Mutating a Minibinder Against a Pseudoalteromonas Lipoprotein

The starting design was a 93-residue minibinder set against a Sbal_3080 family lipoprotein from Pseudoalteromonas, or possibly one domain of it. All the structures here were predicted, and every change in binding was estimated from them by computation, not measured.

Target sequence: MCIAEHKQVKEGVVTALQEGFAKHNVETKVITANYVMKHQAYQTEFESVDAQGCNAVAFYVANWHWDLALYMSYANIWVKDVEQTNTIAQASYRAGAGLDKFIDAKEKIIELVDAMFIQVEEQKAVTDKTKTAI

Starting binder sequence: GPNWARITIPIERNGVVRPIRIVLTRRNARRWRRYLLREARRLSRRDQRRFRDYLRNALRLSREAGVPTYGQRLAQRLLEFLLREVERVIRSN

Predicted complex (target, then binder):
Amino acid sequence: MCIAEHKQVKEGVVTALQEGFAKHNVETKVITANYVMKHQAYQTEFESVDAQGCNAVAFYVANWHWDLALYMSYANIWVKDVEQTNTIAQASYRAGAGLDKFIDAKEKIIELVDAMFIQVEEQKAVTDKTKTAI
Amino acid sequence: GPNWARITIPIERNGVVRPIRIVLTRRNARRWRRYLLREARRLSRRDQRRFRDYLRNALRLSREAGVPTYGQRLAQRLLEFLLREVERVIRSN
């Protein structure tokens, strides 16, 4: 799996993503990419040579805001198949206005990665049951 | 940097969050300290403990940042005051 580096996002986010994927025995490499906001959505471009050996690419955004302290106000992670452009998995987080706003950003990012693997495992289990029933 | 700070202090009473939005300045800091402490004293013991935990965490994170602006330092002093007084209220009850 490859991670498309978002140069405008804090460097610690890539490290947290790599740690999250490694917990699931998924090796990662960081590739150069360009993130551009157009039409209220991120468009992401990377060189095909940089994506050699990638079966899937993880993309991300994460925003920090100041209110009493700096905190991660938003994070979104999505994984696409390099060859098909379909989204395989996605997880997101938005800080609330209540007493649980100040969370550990690294732990939250790892939790989002975990959620994507639960999503994939559930999809795989449904497919396997369908094949068995036939 | 700015000599004021826009901040949000959440007061949760019986599961209902009331975000109090403040433009904190040197001139109004004492008024906000008094108001927020009054609101905190009206909370149940459980809600006071939740507010204490929030204040403690916010203050910890604020100290991990670099040099604060004047306004950010006003906010830090507000957090320090509220945490100290809420802890005192919890111990008294």
């Amino acid at each position: 799996m490859c991670i498309a580096e978002h140069k405008q996002v804090k460097e610690g986010v890539v490290t947290a993503l790599q740690e999250g994927f490694a917990k699931h025995n998924v090796e990662t490499k960081v590739i150069t990419a360009n993130y551009v906001m157009k039409h209220q959505a991120y468009q992401t471009e990377f060189e095909s040579v940089d994506a050699q050996g990638c079966n899937a690419v993880a993309f991300y955004v994460a925003n920090w805001h100041w209110d009493l302290a700096l905190y991660m106000s938003y994070a979104n992670i999505w994984v696409k198949d390099v060859e098909q452009t379909n989204t395989i998995a996605q997880a997101s987080y938005r800080a609330g206005a209540g007493l649980d706003k100040f969370i550990d950003a690294k732990e939250k990012i790892i939790e989002l990665v975990d959620a994507m693997f639960i999503q994939v495992e559930e999809q795989k289990a449904v497919t396997d049951k369908t094949k068995t029933a036939i | 940097g700015p000599n004021w700070a826009r901040i949000t202090i959440p007061i949760e009473r019986n599961g209902v969050v009331r975000p109090i939005r403040i433009v904190l300045t040197r001139r109004n800091a004492r008024r906000w300290r008094r108001y927020l402490l009054r609101e905190a004293r009206r909370l149940s013991r459980r809600d006071q403990r939740r507010f204490r935990d929030y204040l403690r965490n916010a203050l910890r994170l604020s100290r991990e940042a670099g040099v604060p602006t004047y306004g950010q330092r006003l906010a830090q002093r507000l957090l320090e005051f509220l945490l100290r007084e809420v802890e005192r209220v919890i111990r008294s009850n």

The binder sat across two stretches of the target, one holding W66, D67 and L68, the other a loop holding G98, L99 and F102. Along the binder's first strand, A5 and I7 rested on target W66, I7 and I9 met target L68, and T8 hydrogen-bonded to target D67 through both backbone and side chain. Binder P10, E12, V17 and R50 gathered around target G98 and L99. In the binder's second helix, Y54 spanned target L68, L99 and F102, while A58 and L61 touched that phenylalanine and N57 hydrogen-bonded to its backbone. From the third helix, Q72 reached target W66 and L79 reached target L68.

Each mutant was made from the baseline, the best design up to that point, and compared with it. Mutations always refer to the binder.

The first mutant combined T8->G with Q72->E, and its predicted affinity was much lower. The model could not place it reliably on the target. Glycine removes the hydroxyl that bonded to target D67 and tends to destabilize strands, while glutamate puts a negative charge beside target W66. Either could have been responsible.

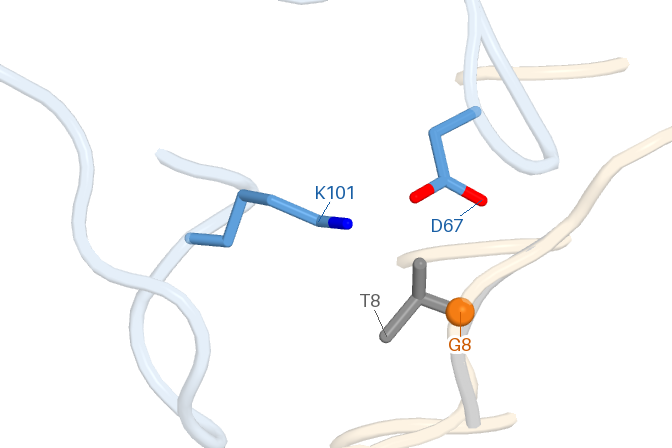
T8->G laid onto the baseline pose near target D67 and K101, with the old side chain gray, the new one orange and target residues blue. Dashes in these pictures mark polar contacts in a single prediction; the discussion ignores those that don't recur across predictions.

With R6->I and Q72->L, the binder was far less likely to bind, by the model, and its position became uncertain. R6 had only grazed target W66 and D67. Leucine might seem a natural partner for the tryptophan that Q72 touched, but in this pairing, added hydrophobicity was not enough.

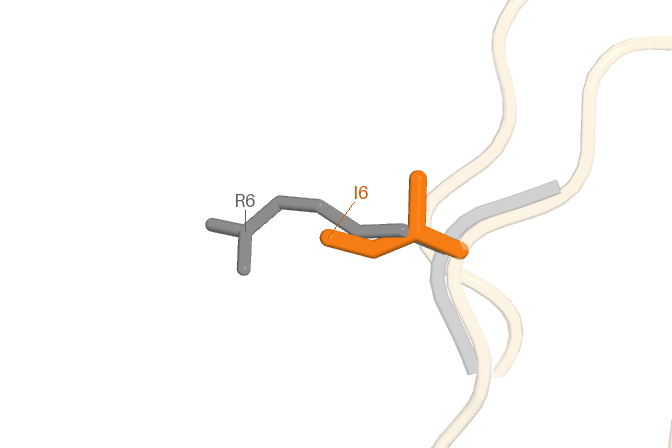
R6->I laid onto the baseline pose, with no target residue close enough to be drawn.

The combination of P19->S, N57->L and Q72->Y was expected to hurt greatly. No dependable complex emerged. P19, in the second strand, had hardly reached target A97, but leucine at 57 could not replace the hydrogen bond to the target F102 backbone, and tyrosine at 72 may have crowded target W66.

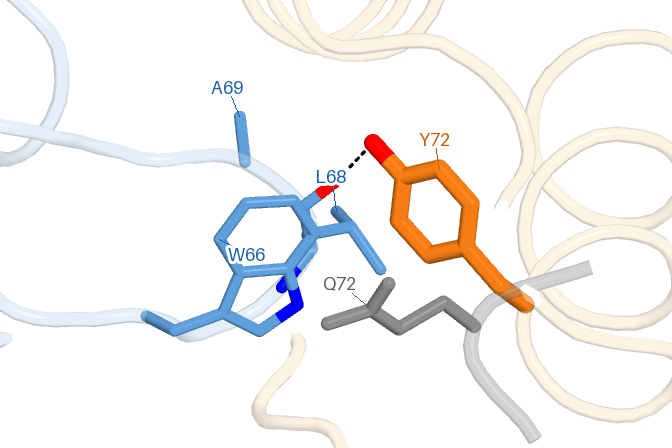
Q72->Y beside target W66, L68 and A69.

Next came V17->W, L61->Y and A75->F, for which predicted affinity fell sharply. The original residues had lain against target G98, against F102, and at the edge of W66 and L68, respectively. Three larger aromatic side chains may have been too much to accommodate, though no trustworthy structure was available to show where.

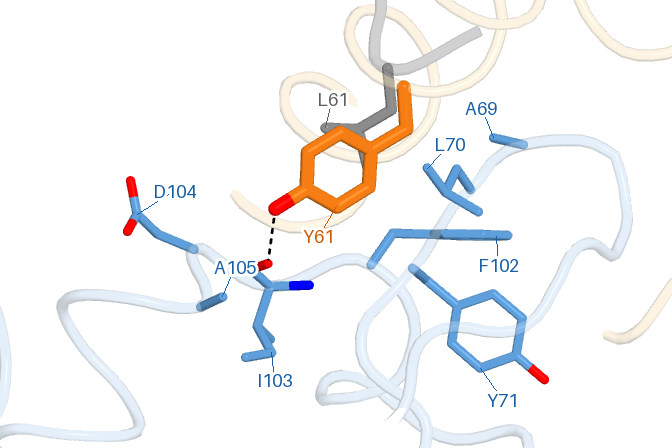
L61->Y among target A69, L70, Y71, F102, I103, D104 and A105.

A5->R, made alone, left the binder much less likely to bind, by the model, and without a settled placement. Alanine had held a single methyl group against target W66. Arginine can stack on tryptophan, but here its length or charge apparently did not suit the site.

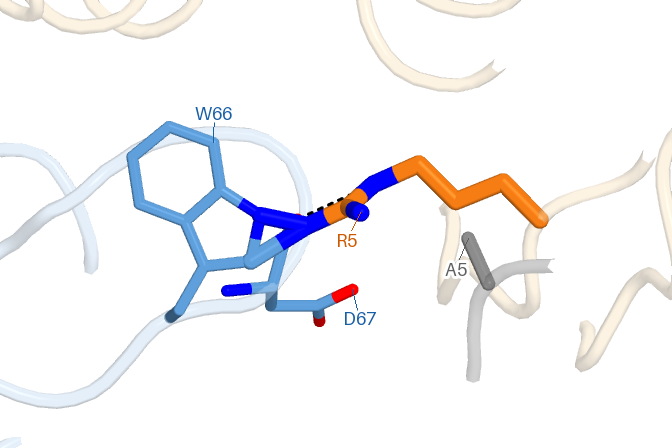
A5->R next to target W66 and D67.

For A5->I, E12->V and V17->F together, predicted affinity was lower. Isoleucine still touched target W66, but valine at 12 no longer reached target L99, and phenylalanine at 17 met L99 instead of G98. Binder I9 also lost target L68, P10 lost target G98, and N57 lost its hydrogen bond. These scattered losses suggested a disturbed fit along the interface.

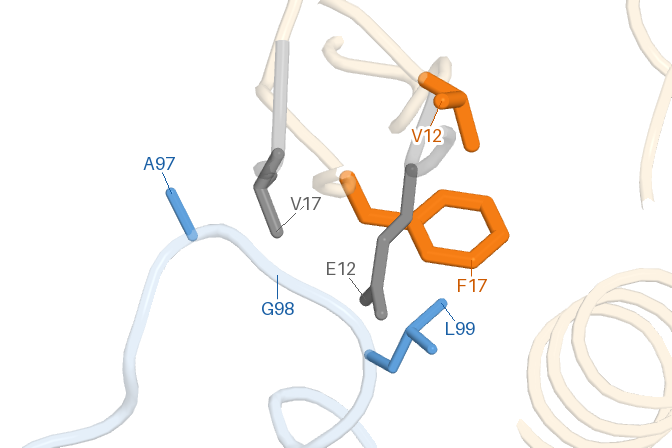
V17->F and E12->V near target A97, G98 and L99.

A mutant carrying T8->V, P10->Y and I90->L left predicted affinity about the same. Valine, a good strand former, kept the backbone bond to target D67 but lacked threonine's hydroxyl. Tyrosine at 10 touched target A97 and G98, where proline had touched G98 and L99, and position 90 stayed outside the interface. Binder L61 gained target Y71 and A65 gained target L70, while V17 lost target G98 and Y54 lost target L68. The gains and losses may have cancelled, and the baseline was kept.

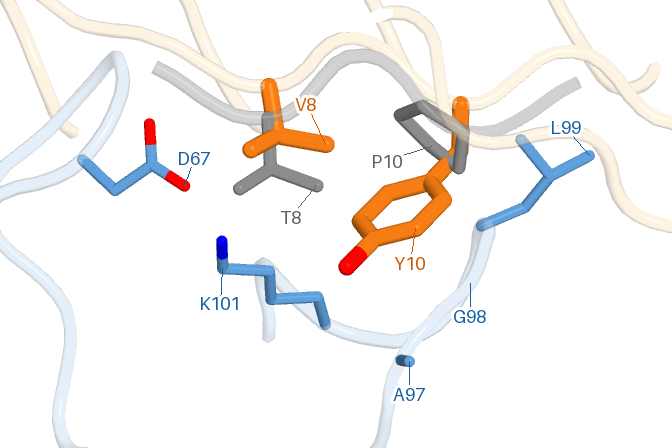
P10->Y and T8->V with target D67, A97, G98, L99 and K101.

Combining A5->Y, E12->F and Y54->L was expected to hurt badly. The model found no convincing arrangement. Large rings replaced the side chains touching target W66 and L99, while the ring spanning target L68, L99 and F102 was removed, so the damage could not be traced to one position.

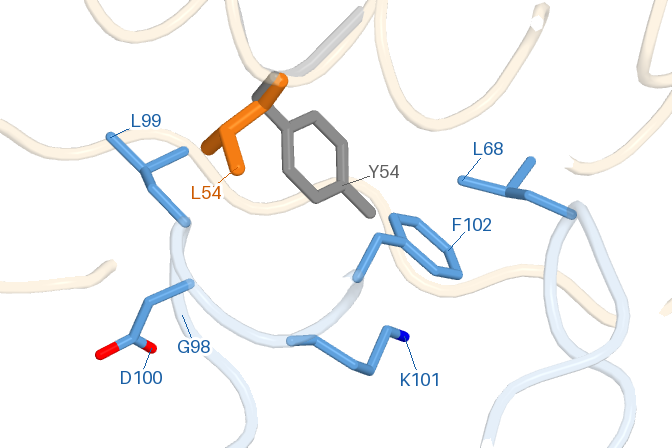
Y54->L laid onto the baseline pose near target L68, G98, L99, D100, K101 and F102.

F51->V made no appreciable difference to predicted affinity. Both side chains, in the second helix, merely brushed target L99, which probably explains the tolerance. Binder L61 picked up target Y71, but the mutation was not carried forward.

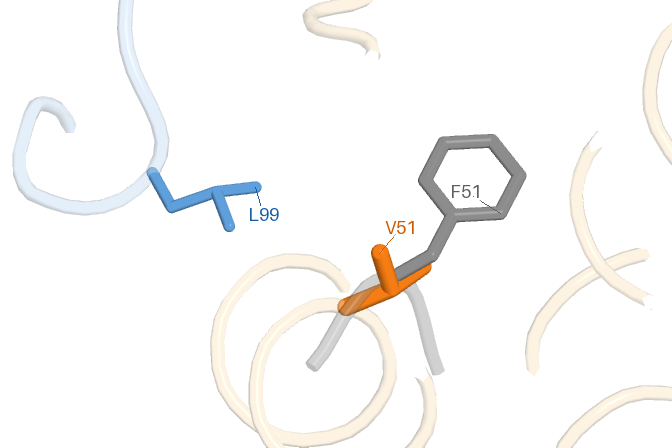
F51->V near target L99.

Pairing R6->Y with R50->W gave a much lower predicted affinity and no reliable complex. R6 had been at the margin of target W66 and D67, and R50 had leaned on target L99. Trading two flexible, positively charged side chains for rigid rings may have upset either shape or charge balance.

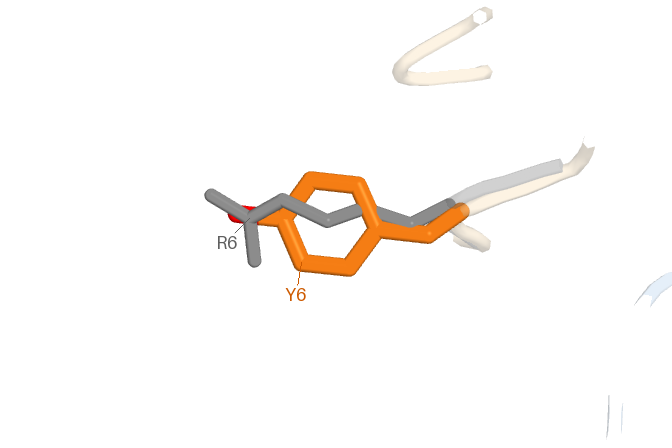
R6->Y laid onto the baseline pose, with no target residue near enough to appear.

With Y54->A alone, predicted affinity was higher. Alanine kept only target L99 among the tyrosine's partners, and binder N57 lost its hydrogen bond. However, binder R60 formed a salt bridge with target D104, L61 reached target Y71, and A65 met target L70. Removing the ring seemingly let the second helix settle differently, showing how a mutation can act beyond its own contacts. This mutant became the baseline.

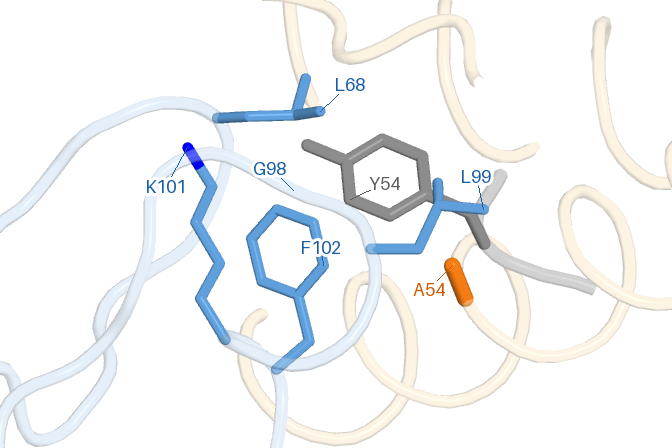
Y54->A facing target L68, G98, L99, K101 and F102.

T8->L together with the reversion A54->Y made binding far less likely, by the model. Leucine kept the backbone bond to target D67 and touched target A97, but gave up the side-chain hydrogen bond. Tyrosine recovered its old partners, while the new contacts of binder R60, L61 and A65 vanished. Both changes could have contributed.

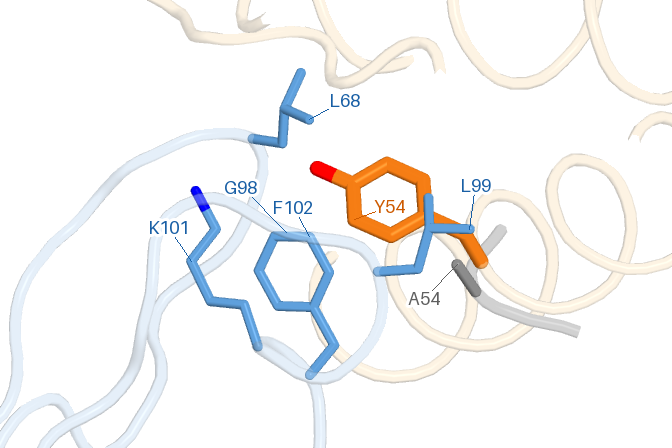
A54->Y with target L68, G98, L99, K101 and F102.

The single mutation A58->S was expected to hurt severely, and the model could no longer position the binder with assurance. Alanine had sat against target F102. Serine adds just one oxygen, but a hydroxyl is costly to bury without a partner, and serine is less comfortable in a helix. This spot appeared to need a nonpolar side chain.

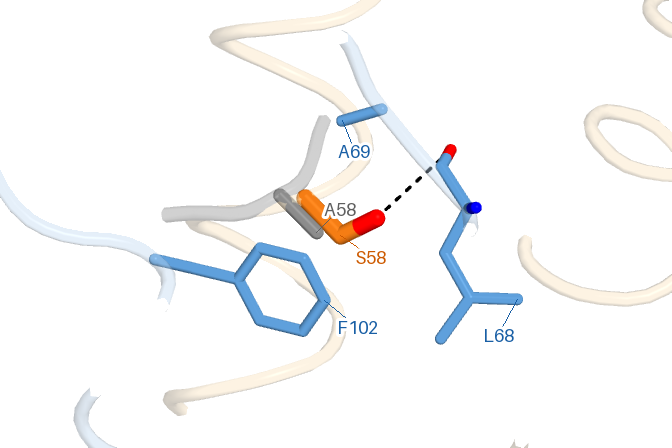
A58->S beside target L68, A69 and F102.

Predicted affinity was also much lower with R6->M, T8->Y and F51->L. No credible structure resulted. Binder R6 and F51 had been peripheral, whereas T8 had bonded directly to target D67. Tyrosine has a hydroxyl too, but probably holds it too far out to stand in for threonine's.

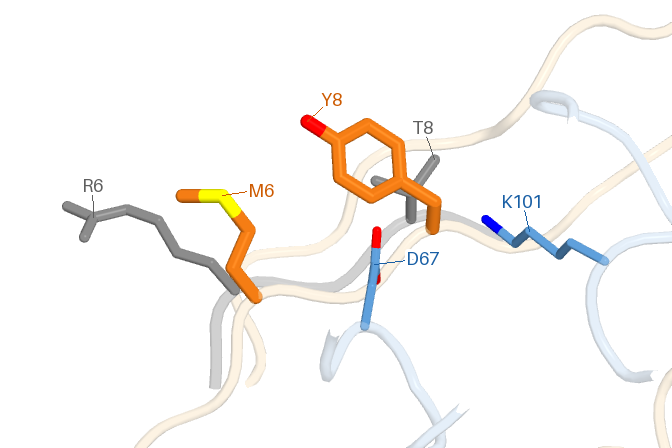
T8->Y and R6->M laid onto the baseline pose near target D67 and K101.

I7->V with A29->S was expected to help. Valine, one carbon smaller, kept isoleucine's contacts with target W66 and L68, and position 29, in the first helix, made no lasting contact before or after. A more comfortable fit at 7 was plausible, but the unchanged contacts did not explain the gain. Both mutations entered the baseline.

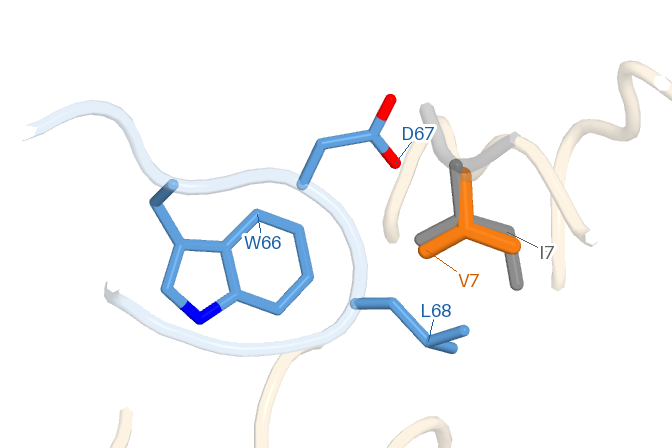
I7->V against target W66, D67 and L68.

A mutant with A54->N and L79->F was much less likely to bind, by the model, and its orientation was unresolved. Asparagine brought a polar amide toward target L99, and phenylalanine enlarged a side chain already touching target L68. Either might have spoiled this hydrophobic patch.

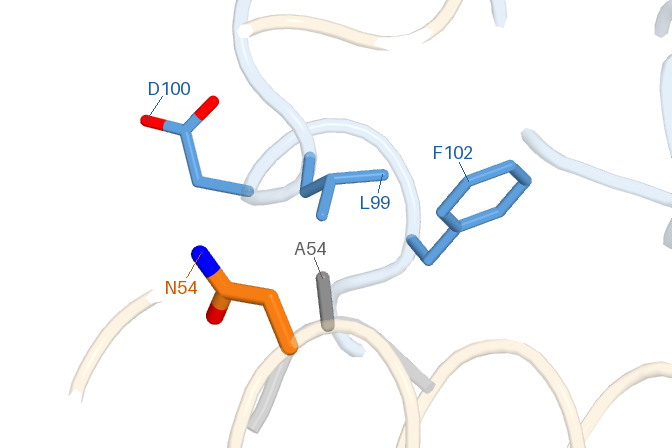
A54->N near target L99, D100 and F102.

A5->M and L61->Y together lowered predicted affinity steeply, again leaving no dependable complex. Both added bulk against aromatic target residues, W66 for position 5 and Y71 and F102 for position 61. The result echoed earlier enlargements at these positions without separating their effects.

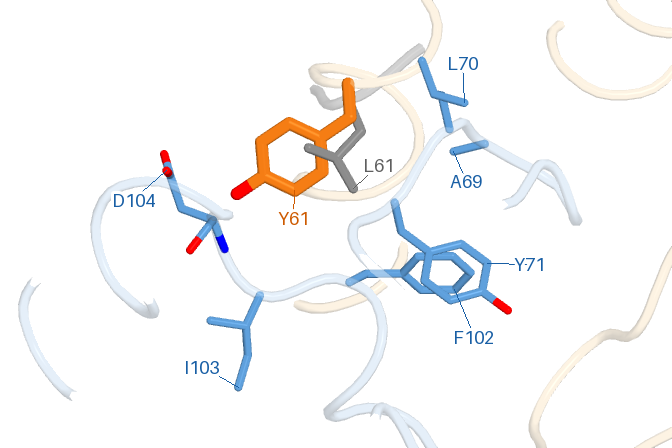
L61->Y with target A69, L70, Y71, F102, I103 and D104.

With P10->L, Y35->E and A54->Y, predicted affinity was higher. Leucine at 10 kept target G98 but released L99, binder V17 shifted from G98 to L99, and binder R50 lost its hold on L99. Position 35, in the first helix, remained away from the target. The restored tyrosine touched target L99 and F102 but not L68, and this time the contacts of binder R60, L61 and A65 survived. Replacing the rigid proline may have eased the ring's fit, though no mutant isolated that effect. All three mutations were kept.

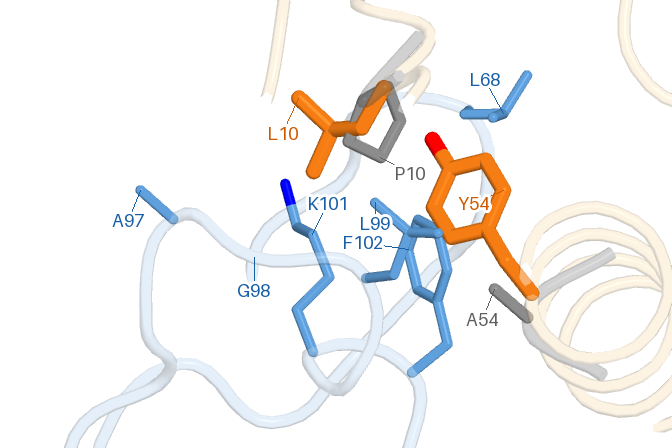
P10->L and A54->Y with target L68, A97, G98, L99, K101 and F102.

That mutant was the best overall, with a confidently modelled interface and a predicted affinity far higher than at the start. Its net changes were I7->V, P10->L, A29->S and Y35->E.

Final binder sequence: GPNWARVTILIERNGVVRPIRIVLTRRNSRRWRRELLREARRLSRRDQRRFRDYLRNALRLSREAGVPTYGQRLAQRLLEFLLREVERVIRSN

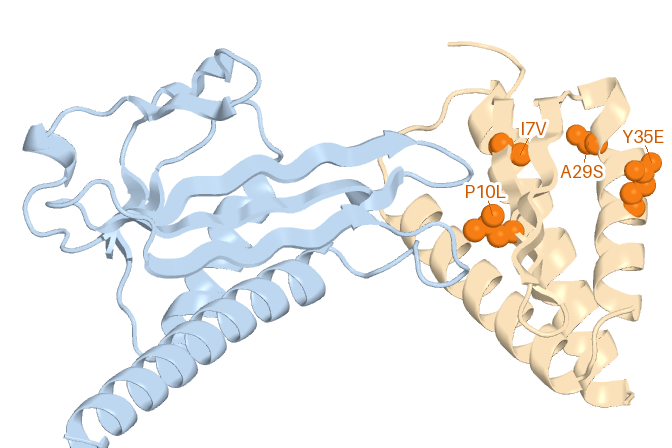
The final complex, with the target pale blue, the binder pale orange and side chains that differ from the start as orange spheres.

For this target, the predictions favored a binder strand bonded to target D67, with threonine at 8, and compact nonpolar residues at 5, 7 and 9 against target W66 and L68, supported by Q72, A75 and L79. Binder L10, E12 and V17 covered target G98 and L99. In the second helix, they favored alanine at 58 and leucine at 61 against target F102, with N57 alongside. Contacts from binder R60 to target D104, L61 to target Y71 and A65 to target L70 were present in every improved design. Position 54 could take alanine or tyrosine, depending on the rest of the sequence.

The clearest things to avoid were arginine at 5 and serine at 58, each predicted to be very damaging alone. Other enlargements at 5, tyrosine at 61, and replacements of R6 or Q72 also fared poorly in the model, but only in combinations, so those warnings were less certain.